Client: How does a binder grip a site where acidic side chains and exposed loop backbone lie among greasy patches on helices? The target is a DUF2442 domain-containing protein from Bacillales, and my binder is a nanobody.

Target sequence: MRITSVIPTRNFKLLLVFDMQEYRIVDIRKFLKDDSGLLAEVRDDLELFLQVTLDDIAGTVCWPNGVDFEPALLYQECMDVDFP

Starting nanobody: QVQLQQSGGGLVQAGGSLRLSCAASGRTDLIALVGWFRQAPGKEREFVGGIDLYDGDTTYADSVRGRFTISRDDAKATVYLQMNSLKPEDTAVYYCATTKLARISFDPEDYSIWGQGTQVTVSS

Computed backbone of the complex, before any changes:
């Protein structure tokens, strides 16, 4: 399972595309609600959050502070949404 | 949710061995990484070692490298810490923990779910 595209929003959501052309939205504030350390930096700092990029080699999202996630973990925590 | 249940500690003489267990329950499909930490009296919690459950890669603190080994039994959703050649300075409460990070972290602040702790006492 690989993430092929990411778009962050200013309200701490990620729009993700997975390699089966499945679209998911992850609410990062909800996903990381009880976390601390580097994870909390991504949850709490909008400027850092918006710097998310796609790591094409690993097939996942990453942030400049070194946070990345297993795609399957994000997939299981996503809300199901229809395409606009 | 995920819970971590620890077992296997106790009292052992220097030079001896113990195996600690960290058994996961609940949503065990959400566990990708397990870290082991320890806390001696009057000290901060320190990293001991960790395992990435996707590829089996392990990392150890320098103070335990060559003496401790992390392994797993996927059928039992259990991770083990085999401790050999134990020294009095290994005396501590040992914790297992998981993180949502896709890599092993040495910082306990990066771990969200923790086992209850297991006392290990090494007599001289």
């Amino acid at each position: 399972m690989r993430i092929t595209s990411v778009i962050p929003t200013r309200n701490f959501k990620l729009l993700l595309v997975f390699d089966m052309q499945e679209y998911r939205i992850v609410d990062i504030r909800k996903f990381l609600k009880d976390d601390s350390g580097l994870l909390a930096e991504v949850r709490d700092d909008l400027e850092l959050f918006l710097q998310v990029t796609l790591d094409d080699i690993a097939g996942t999202v990453c942030w400049p502070n070194g946070v990345d996630f297993e795609p399957a973990l994000l997939y299981q925590e996503c809300m199901d949404v229809d395409f606009p | 949710q995920v819970q971590l249940q620890q077992s296997g500690g106790g009292l052992v003489q220097a030079g001896g061995s113990l195996r600690l267990s960290c058994a996961a329950s609940g949503r065990t499909d959400l566990i990708a990484l397990v870290g082991w930490f320890r806390q001696a009296p009057g000290k901060e919690r320190e990293f001991v070692g960790g395992i990435d459950l996707y590829d089996g890669d392990t990392t150890y603190a320098d103070s335990v490298r060559g003496r401790f080994t992390i392994s797993r039994d996927d059928a039992k959703a259990t991770v083990y810490l085999q401790m050999n050649s134990l020294k009095p300075e290994d005396t501590a409460v040992y914790y297992c923990a998981t993180t949502k990070l896709a890599r092993i972290s040495f910082d306990p602040e990066d771990y969200s779910i923790w086992g209850q702790g297991t006392q290990v006492t090494v007599s001289s």

Consultant: It has to cover the greasy patches while giving polar groups partners to replace the water they lose. Every structure and outcome here is computed, not measured. Numbering is sequential along each chain, not by an antibody scheme.

At the start, the binder's CDR3 makes most of the contacts. Its Lys100 pairs with target Asp35, Leu101 rests against target Leu39 and Val67, and Ala102 and Arg103 meet target Asp68. Each trial substitutes binder residues in the parent, the best design so far.

Client: Would you expect Arg27Asn, Asp29Leu, Leu30Ile and Leu101Gly to help it engage the target?

Consultant: No, they should hinder it badly, and no reliable pose emerges. Positions 27 and 29 only graze target Gln76, while Leu30 leans on target Leu73. Glycine removes Leu101's hydrophobic side chain, a plausible cause, though not an isolated one.

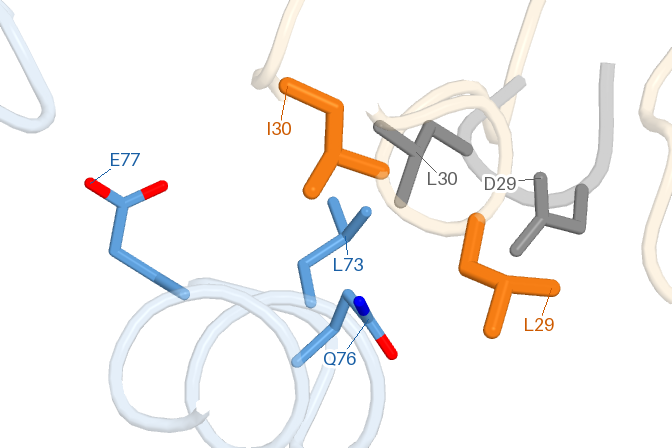
Leu30Ile and Asp29Leu near target Leu73, Gln76 and Glu77, with old side chains gray, new ones orange and target residues blue. In every panel, a dashed line is a polar contact in that particular model; the discussion ignores those that don't recur across predictions.

Client: Do Tyr54His, Ala102Tyr, Arg103Gly and Ser112Asn undermine what the parent does well?

Consultant: Yes, severely, in the prediction. The model cannot place this variant with confidence. It disturbs Tyr54's contact with target Glu70, Arg103's salt bridge to target Asp68 and Ser112's hydrogen bond to target Asp35 all at once.

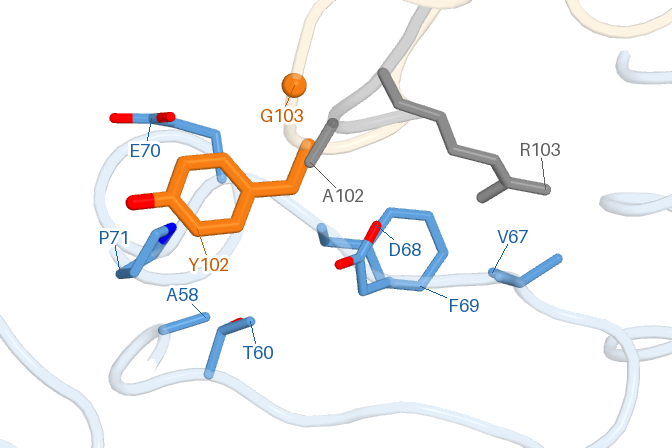
Ala102Tyr and Arg103Gly beside target Val67, Asp68, Phe69 and Glu70.

Client: If the Arg27Pro variant were built, would it beat the parent?

Consultant: Probably not; they'd be even, so the parent stays. Arg27, in CDR1, just brushes target Gln76, and proline makes no lasting contact. That light touch seems dispensable.

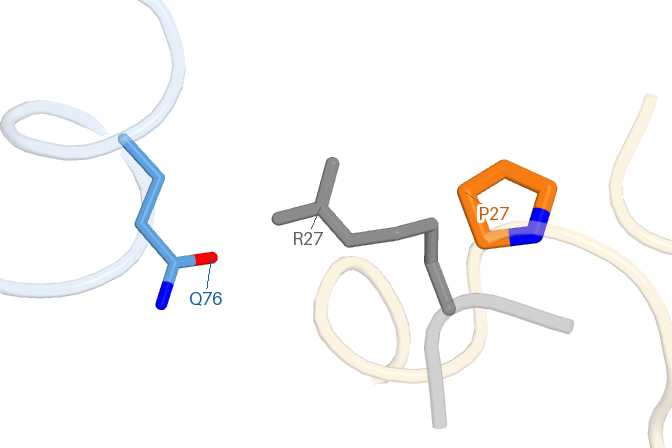
Arg27Pro near target Gln76.

Client: Should Arg27Gln, Leu30Asp, Ala102Tyr and Ser112Tyr help engagement?

Consultant: No, they should hinder it greatly, leaving no trustworthy pose. Aspartate puts a charge where Leu30 meets greasy target Leu73, and large rings replace small residues facing target Asp68 and Asp35. Any of these could contribute.

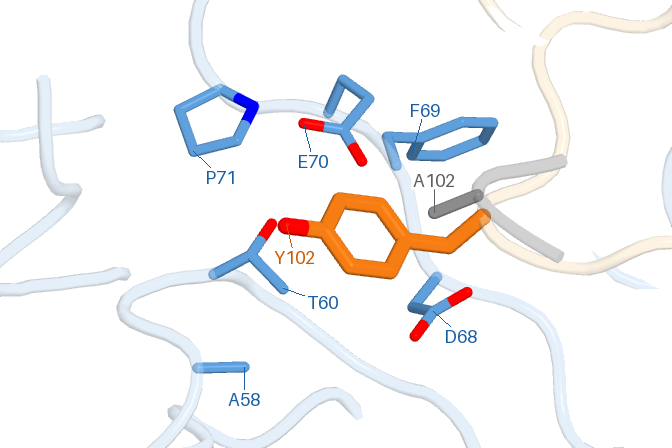
Ala102Tyr, overlaid on the parent's pose, near target Asp68, Phe69 and Glu70.

Client: Do Tyr54Asp, Leu101Pro, Asp110Ala and Ser112Phe undermine the parent?

Consultant: Yes, heavily, with no dependable complex predicted. Asp54 would bring like charge toward target Glu70, and proline constrains CDR3. Ala110 and Phe112 lack the polar side chains of residues that hydrogen-bond to target Leu38's backbone and to Asp35, respectively.

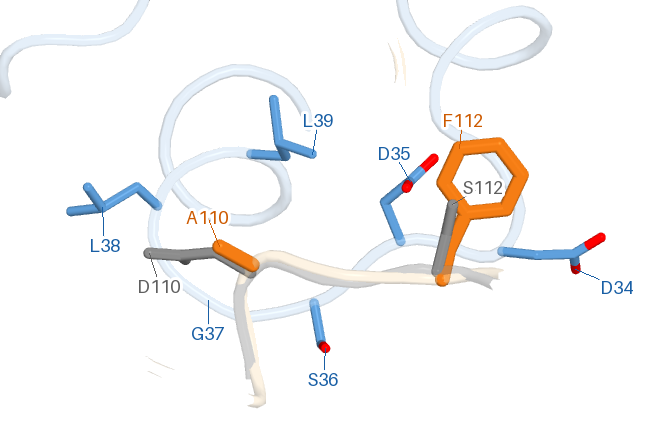
Ser112Phe and Asp110Ala, overlaid on the parent's pose, along target Asp34 to Leu39.

Client: Would an Asp52Arg variant beat the parent?

Consultant: Most likely, yes, and it becomes the new parent. Asp52, in CDR2, has no stable contact, whereas arginine forms a salt bridge with target Glu70. Its length and positive charge appear to suit that carboxylate, and as the only substitution it earns the credit.

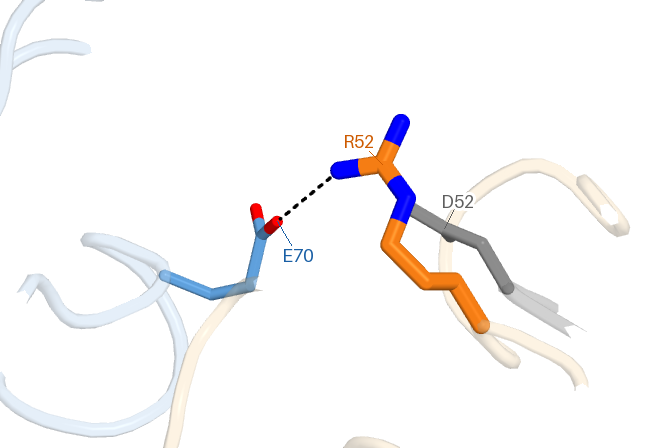
Asp52Arg with target Glu70.

Client: Would you expect Asp55Ser, Thr99Ser, Ala102Ser and Glu109Ala to help?

Consultant: Yes, they should, and all four are carried forward. Ser102 keeps alanine's backbone hydrogen bond to target Asp68 and adds one through its hydroxyl, although Arg103 loses its salt bridge there. Position 55 stays clear of the target, and 99 still skims target Leu39. Ala109 holds target Ser36 and Gly37 through its backbone, as glutamate does. The hydroxyl may help, as may shedding negative charge near an acidic site, but neither is tested alone.

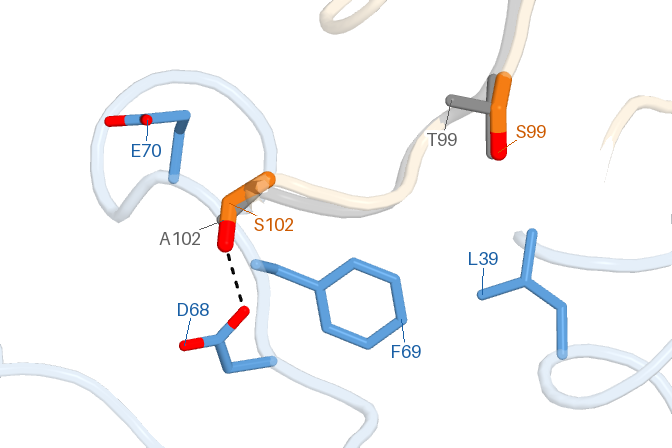
Ala102Ser and Thr99Ser with target Leu39, Asp68, Phe69 and Glu70.

Client: Do Asp29Ser, Arg103Tyr, Phe106Pro and Ser112Ala undermine this parent?

Consultant: Yes, predicted binding is weaker. Ala112 still touches target Asp35 but loses serine's hydrogen bonds to it and to Ser36's backbone, which may be the cost. Tyr103 moves from target Asp68 to Gly66, while contacts at 29 and 106 remain light or absent. A new salt bridge from Arg27 to target Glu77 doesn't rescue the variant.

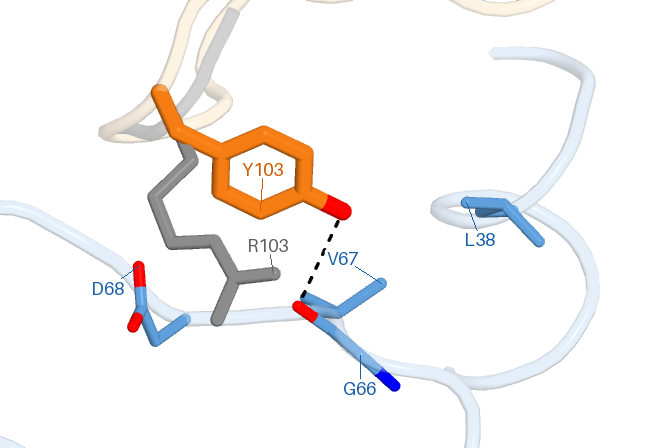
Arg103Tyr near target Leu38, Gly66, Val67 and Asp68.

Client: Built with Leu30Phe, Tyr54Leu, Ser102Gly and Asp110Asn, would it beat the parent?

Consultant: Probably not; it would fall short. Gly102 keeps backbone bonding to target Asp68 but no longer nestles against Asp68, Phe69 and Glu70, and Leu54 loses target Ala72. Those losses seem to outweigh Phe30's closer contact with target Leu73 and Glu77. Asn110 preserves aspartate's contacts.

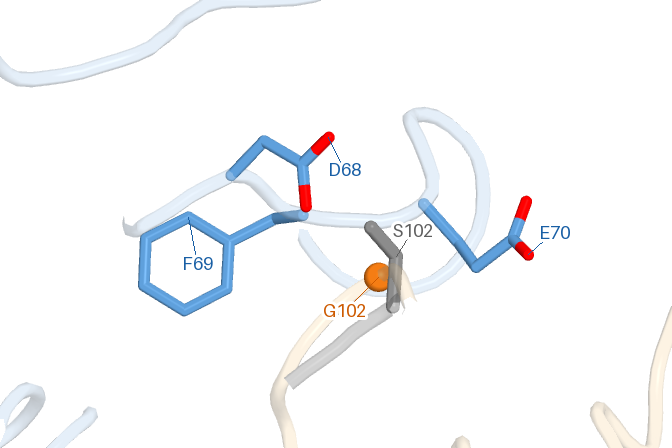
Ser102Gly beside target Asp68, Phe69 and Glu70.

Client: Should Asp29Thr, Ser102Tyr, Arg103Asn and Ser112Gln help engagement?

Consultant: No, they should hinder it sharply. Tyr102 finds room, reaching target Ala58 and Pro71, Asn103 hydrogen-bonds to target Asp68, and Thr29 settles on target Gln76. But Gln112 loses serine's hydrogen bonds, Ala109 lets go of target Gly37, and Asp110 leaves target Leu38. Gains on one side apparently cannot pay for loosening the other.

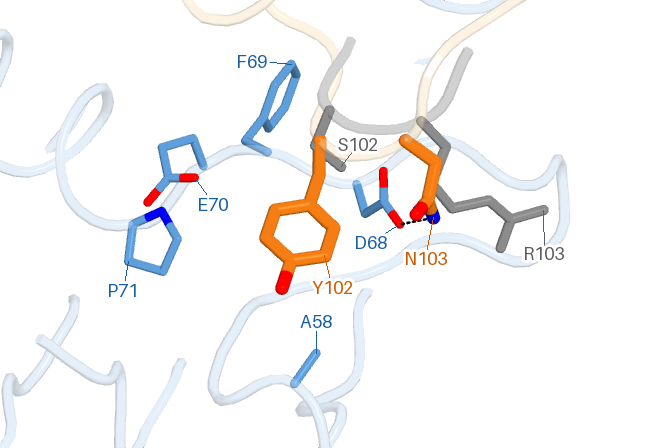
Ser102Tyr and Arg103Asn with target Ala58 and Asp68 to Pro71.

Client: Do Tyr54Lys, Leu101Phe, Ser102Val and Asp110Thr undermine the parent?

Consultant: Yes, the model puts them behind. Lys54 and Phe101 keep the same neighbours, but Val102 loses the hydroxyl bond and the backbone-to-backbone pairing with target Asp68. Thr110 only brushes target Leu38, and Ala109 releases target Ser36 and Gly37. This suggests that filling the space is not enough without the hydrogen bonds.

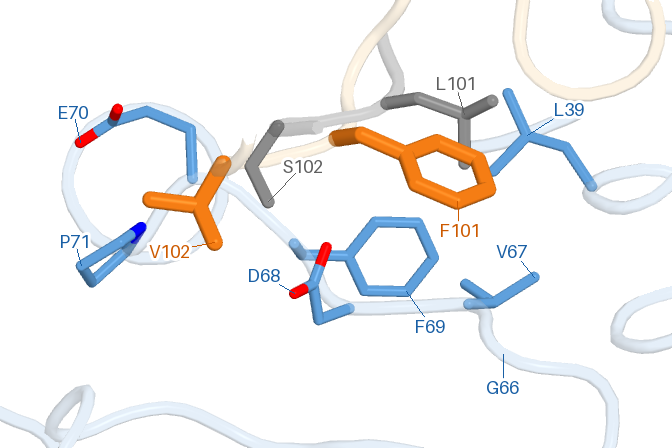
Ser102Val and Leu101Phe with target Leu39 and Gly66 to Pro71.

Client: Would a variant with Leu30Glu, Tyr54Met, Ser102Gln and Arg103Lys beat the parent?

Consultant: Probably not; it would fall far short. Gln102 and Lys103 preserve their predecessors' contacts. Glu30, however, sits near the like charge of target Glu77, and Met54 loses target Ala72. Repulsion is a reasonable suspect, though unproven.

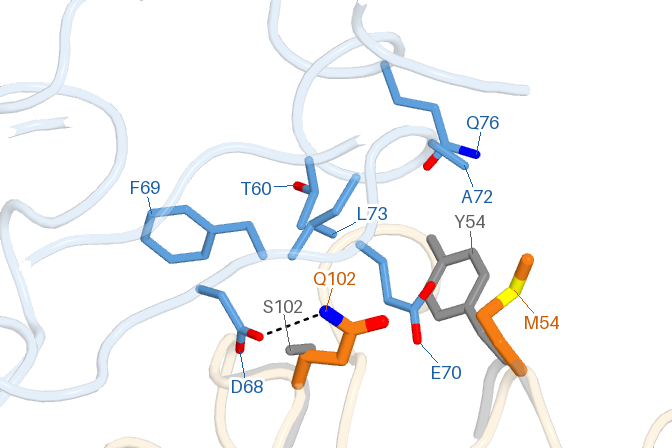
Ser102Gln and Tyr54Met near target Asp68, Phe69, Glu70 and Ala72.

Client: Would you expect Ala32Pro, Arg52Pro, Tyr111Arg and Ser112Asp to help?

Consultant: No, they should do serious harm, and the pose becomes uncertain. Pro52 cannot form the salt bridge to target Glu70, and Asp112 would face another acid, target Asp35. Binder positions 32 and 111 have only glancing contacts, though changing them could affect loop shape.

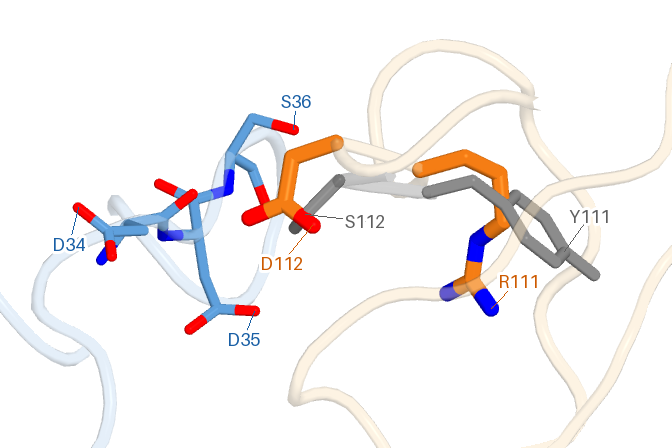
Ser112Asp and Tyr111Arg, overlaid on the parent's pose, near target Asp34, Asp35 and Ser36.

Client: Do Arg52Asn, Ser99Gln, Leu101Tyr and Arg103Ser undermine the parent?

Consultant: Yes, greatly; the prediction gives no convincing placement. The arginines beside target Glu70 and Asp68 both go, while larger polar residues arrive near greasy target Leu39. Lost charge pairing and a poorer fit are both possible.

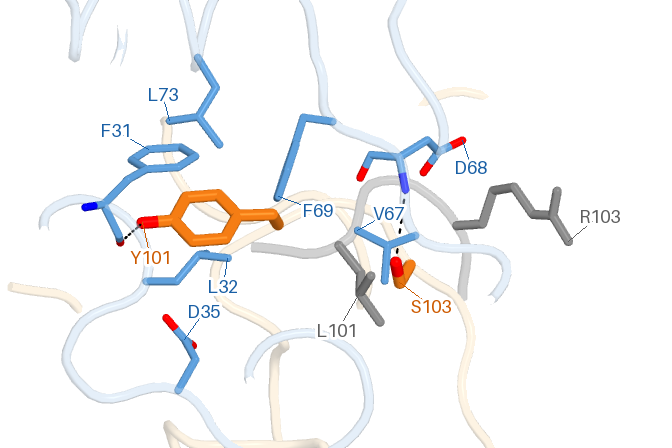
Leu101Tyr and Arg103Ser near target Phe31, Val67, Asp68 and Phe69.

Client: If built, would Leu30Tyr, Arg52Asn, Tyr54Asp and Asp110Glu beat the parent?

Consultant: Probably not; they'd trail by a long way. Tyr30 hydrogen-bonds to target Glu77, and Glu110 keeps hold of target Leu38. But target Glu70 loses its salt bridge to position 52 and gains an acidic neighbour in Asp54, while Ser102 loses its backbone pairing with target Asp68. Trading attraction for repulsion plausibly unsettles this region.

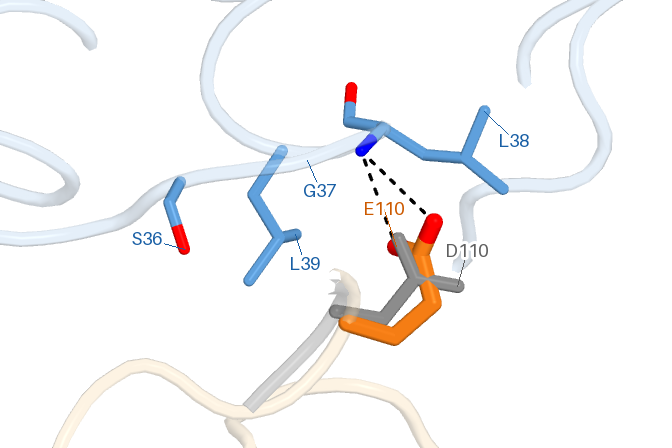
Asp110Glu beside target Ser36, Gly37, Leu38 and Leu39.

Client: Should Asp29Leu, Tyr54Met, Ser99Tyr and Ser112Asn help engagement?

Consultant: No, they should hinder it severely, with no credible pose. Larger residues replace the serines near target Leu39 and Asp35, so crowding is conceivable, but there are no new contacts to check that against.

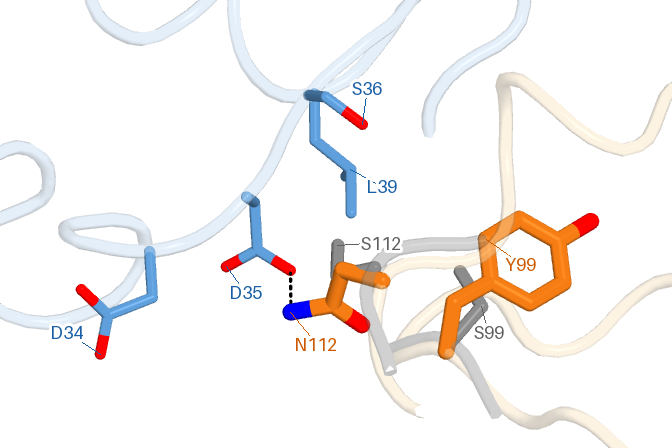
Ser112Asn and Ser99Tyr near target Asp34, Asp35, Ser36 and Leu39.

Client: Do Tyr54Lys, Lys100Met, Leu101Met and Ser112Arg undermine the parent?

Consultant: Yes, binding is predicted to weaken. Lys54 pairs with target Glu70 and Arg112 with target Asp35, but the salt bridges from positions 52 and 100 disappear, so the pairings merely change hands. Met100 still touches target Phe31 and Leu73 but cannot make lysine's hydrogen bond to Phe31's backbone. Met101's added contact with target Leu38 seems insufficient compensation.

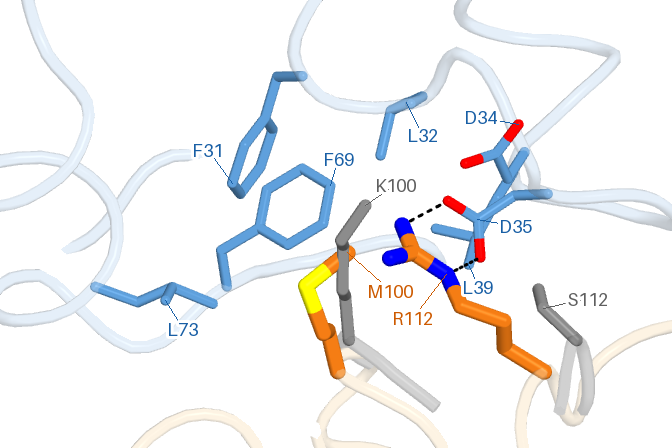
Lys100Met and Ser112Arg near target Phe31, Asp35 and Leu73.

Client: Would a Tyr54Thr variant beat the parent?

Consultant: Probably not; it would come in behind. Threonine gains a hydrogen bond to target Glu70 but loses target Ala72. Although Arg27 also gains a salt bridge to target Glu77, this lone substitution loses overall, suggesting that the ring's broad coverage is worth more.

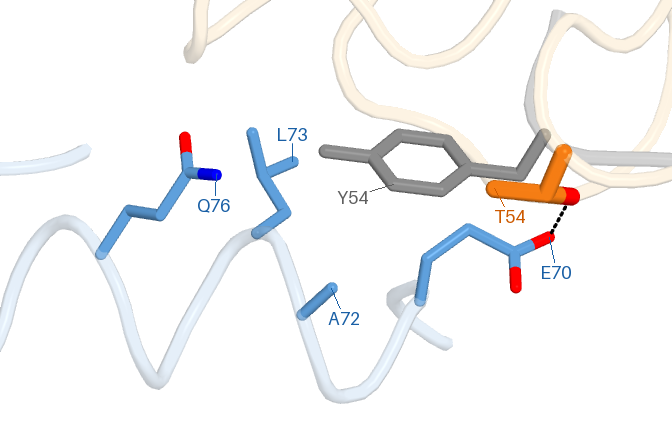
Tyr54Thr with target Glu70, Ala72, Leu73 and Gln76.

Client: Would you expect Arg27Tyr, Ala32Ser, Arg52Phe and Leu101Trp to help?

Consultant: No, they should hinder engagement badly, and no firm pose results. Phe52 cannot pair with target Glu70, and tryptophan may fit poorly against target Leu39 and Val67. Positions 27 and 32 contribute only marginal contacts in the parent.

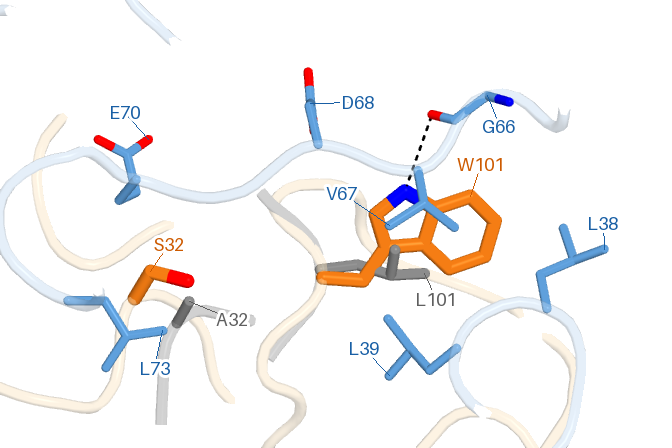
Leu101Trp and Ala32Ser near target Leu39, Val67, Glu70 and Leu73.

Client: Which design comes out best?

Consultant: The one carrying Asp52Arg, Asp55Ser, Thr99Ser, Ala102Ser and Glu109Ala. It is predicted to bind better than the start, with a confidently modelled interface.

Final nanobody: QVQLQQSGGGLVQAGGSLRLSCAASGRTDLIALVGWFRQAPGKEREFVGGIRLYSGDTTYADSVRGRFTISRDDAKATVYLQMNSLKPEDTAVYYCATSKLSRISFDPADYSIWGQGTQVTVSS

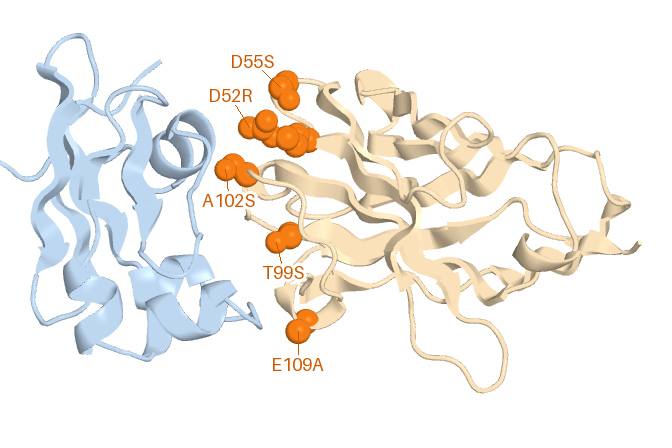
The whole final complex, with the target pale blue, the binder pale orange and side chains that differ from the start as orange spheres.

Client: So what does this target want from a binder?

Consultant: In CDR2, the predictions favor arginine at 52 to pair with target Glu70, and tyrosine at 54 to cover Glu70 and Ala72. Single substitutions support both.

The CDR3 evidence comes from combined changes and is less certain. It favors Lys100, whose chain lies against target Phe31 and Leu73 while its tip pairs with Asp35, and hydrophobic Leu101 against target Leu39 and Val67. Ser102 offers both backbone and hydroxyl to target Asp68, with Arg103 alongside. Ala109's backbone, Asp110 and the small hydroxyl side chain of Ser112 hold the target loop from Asp35 to Leu38.

The predictions argue against acids at binder positions 30, 54 and 112, which face target carboxylates, and against giving up CDR3's hydrogen bonds or its fit for extra contacts at the CDR1 edge.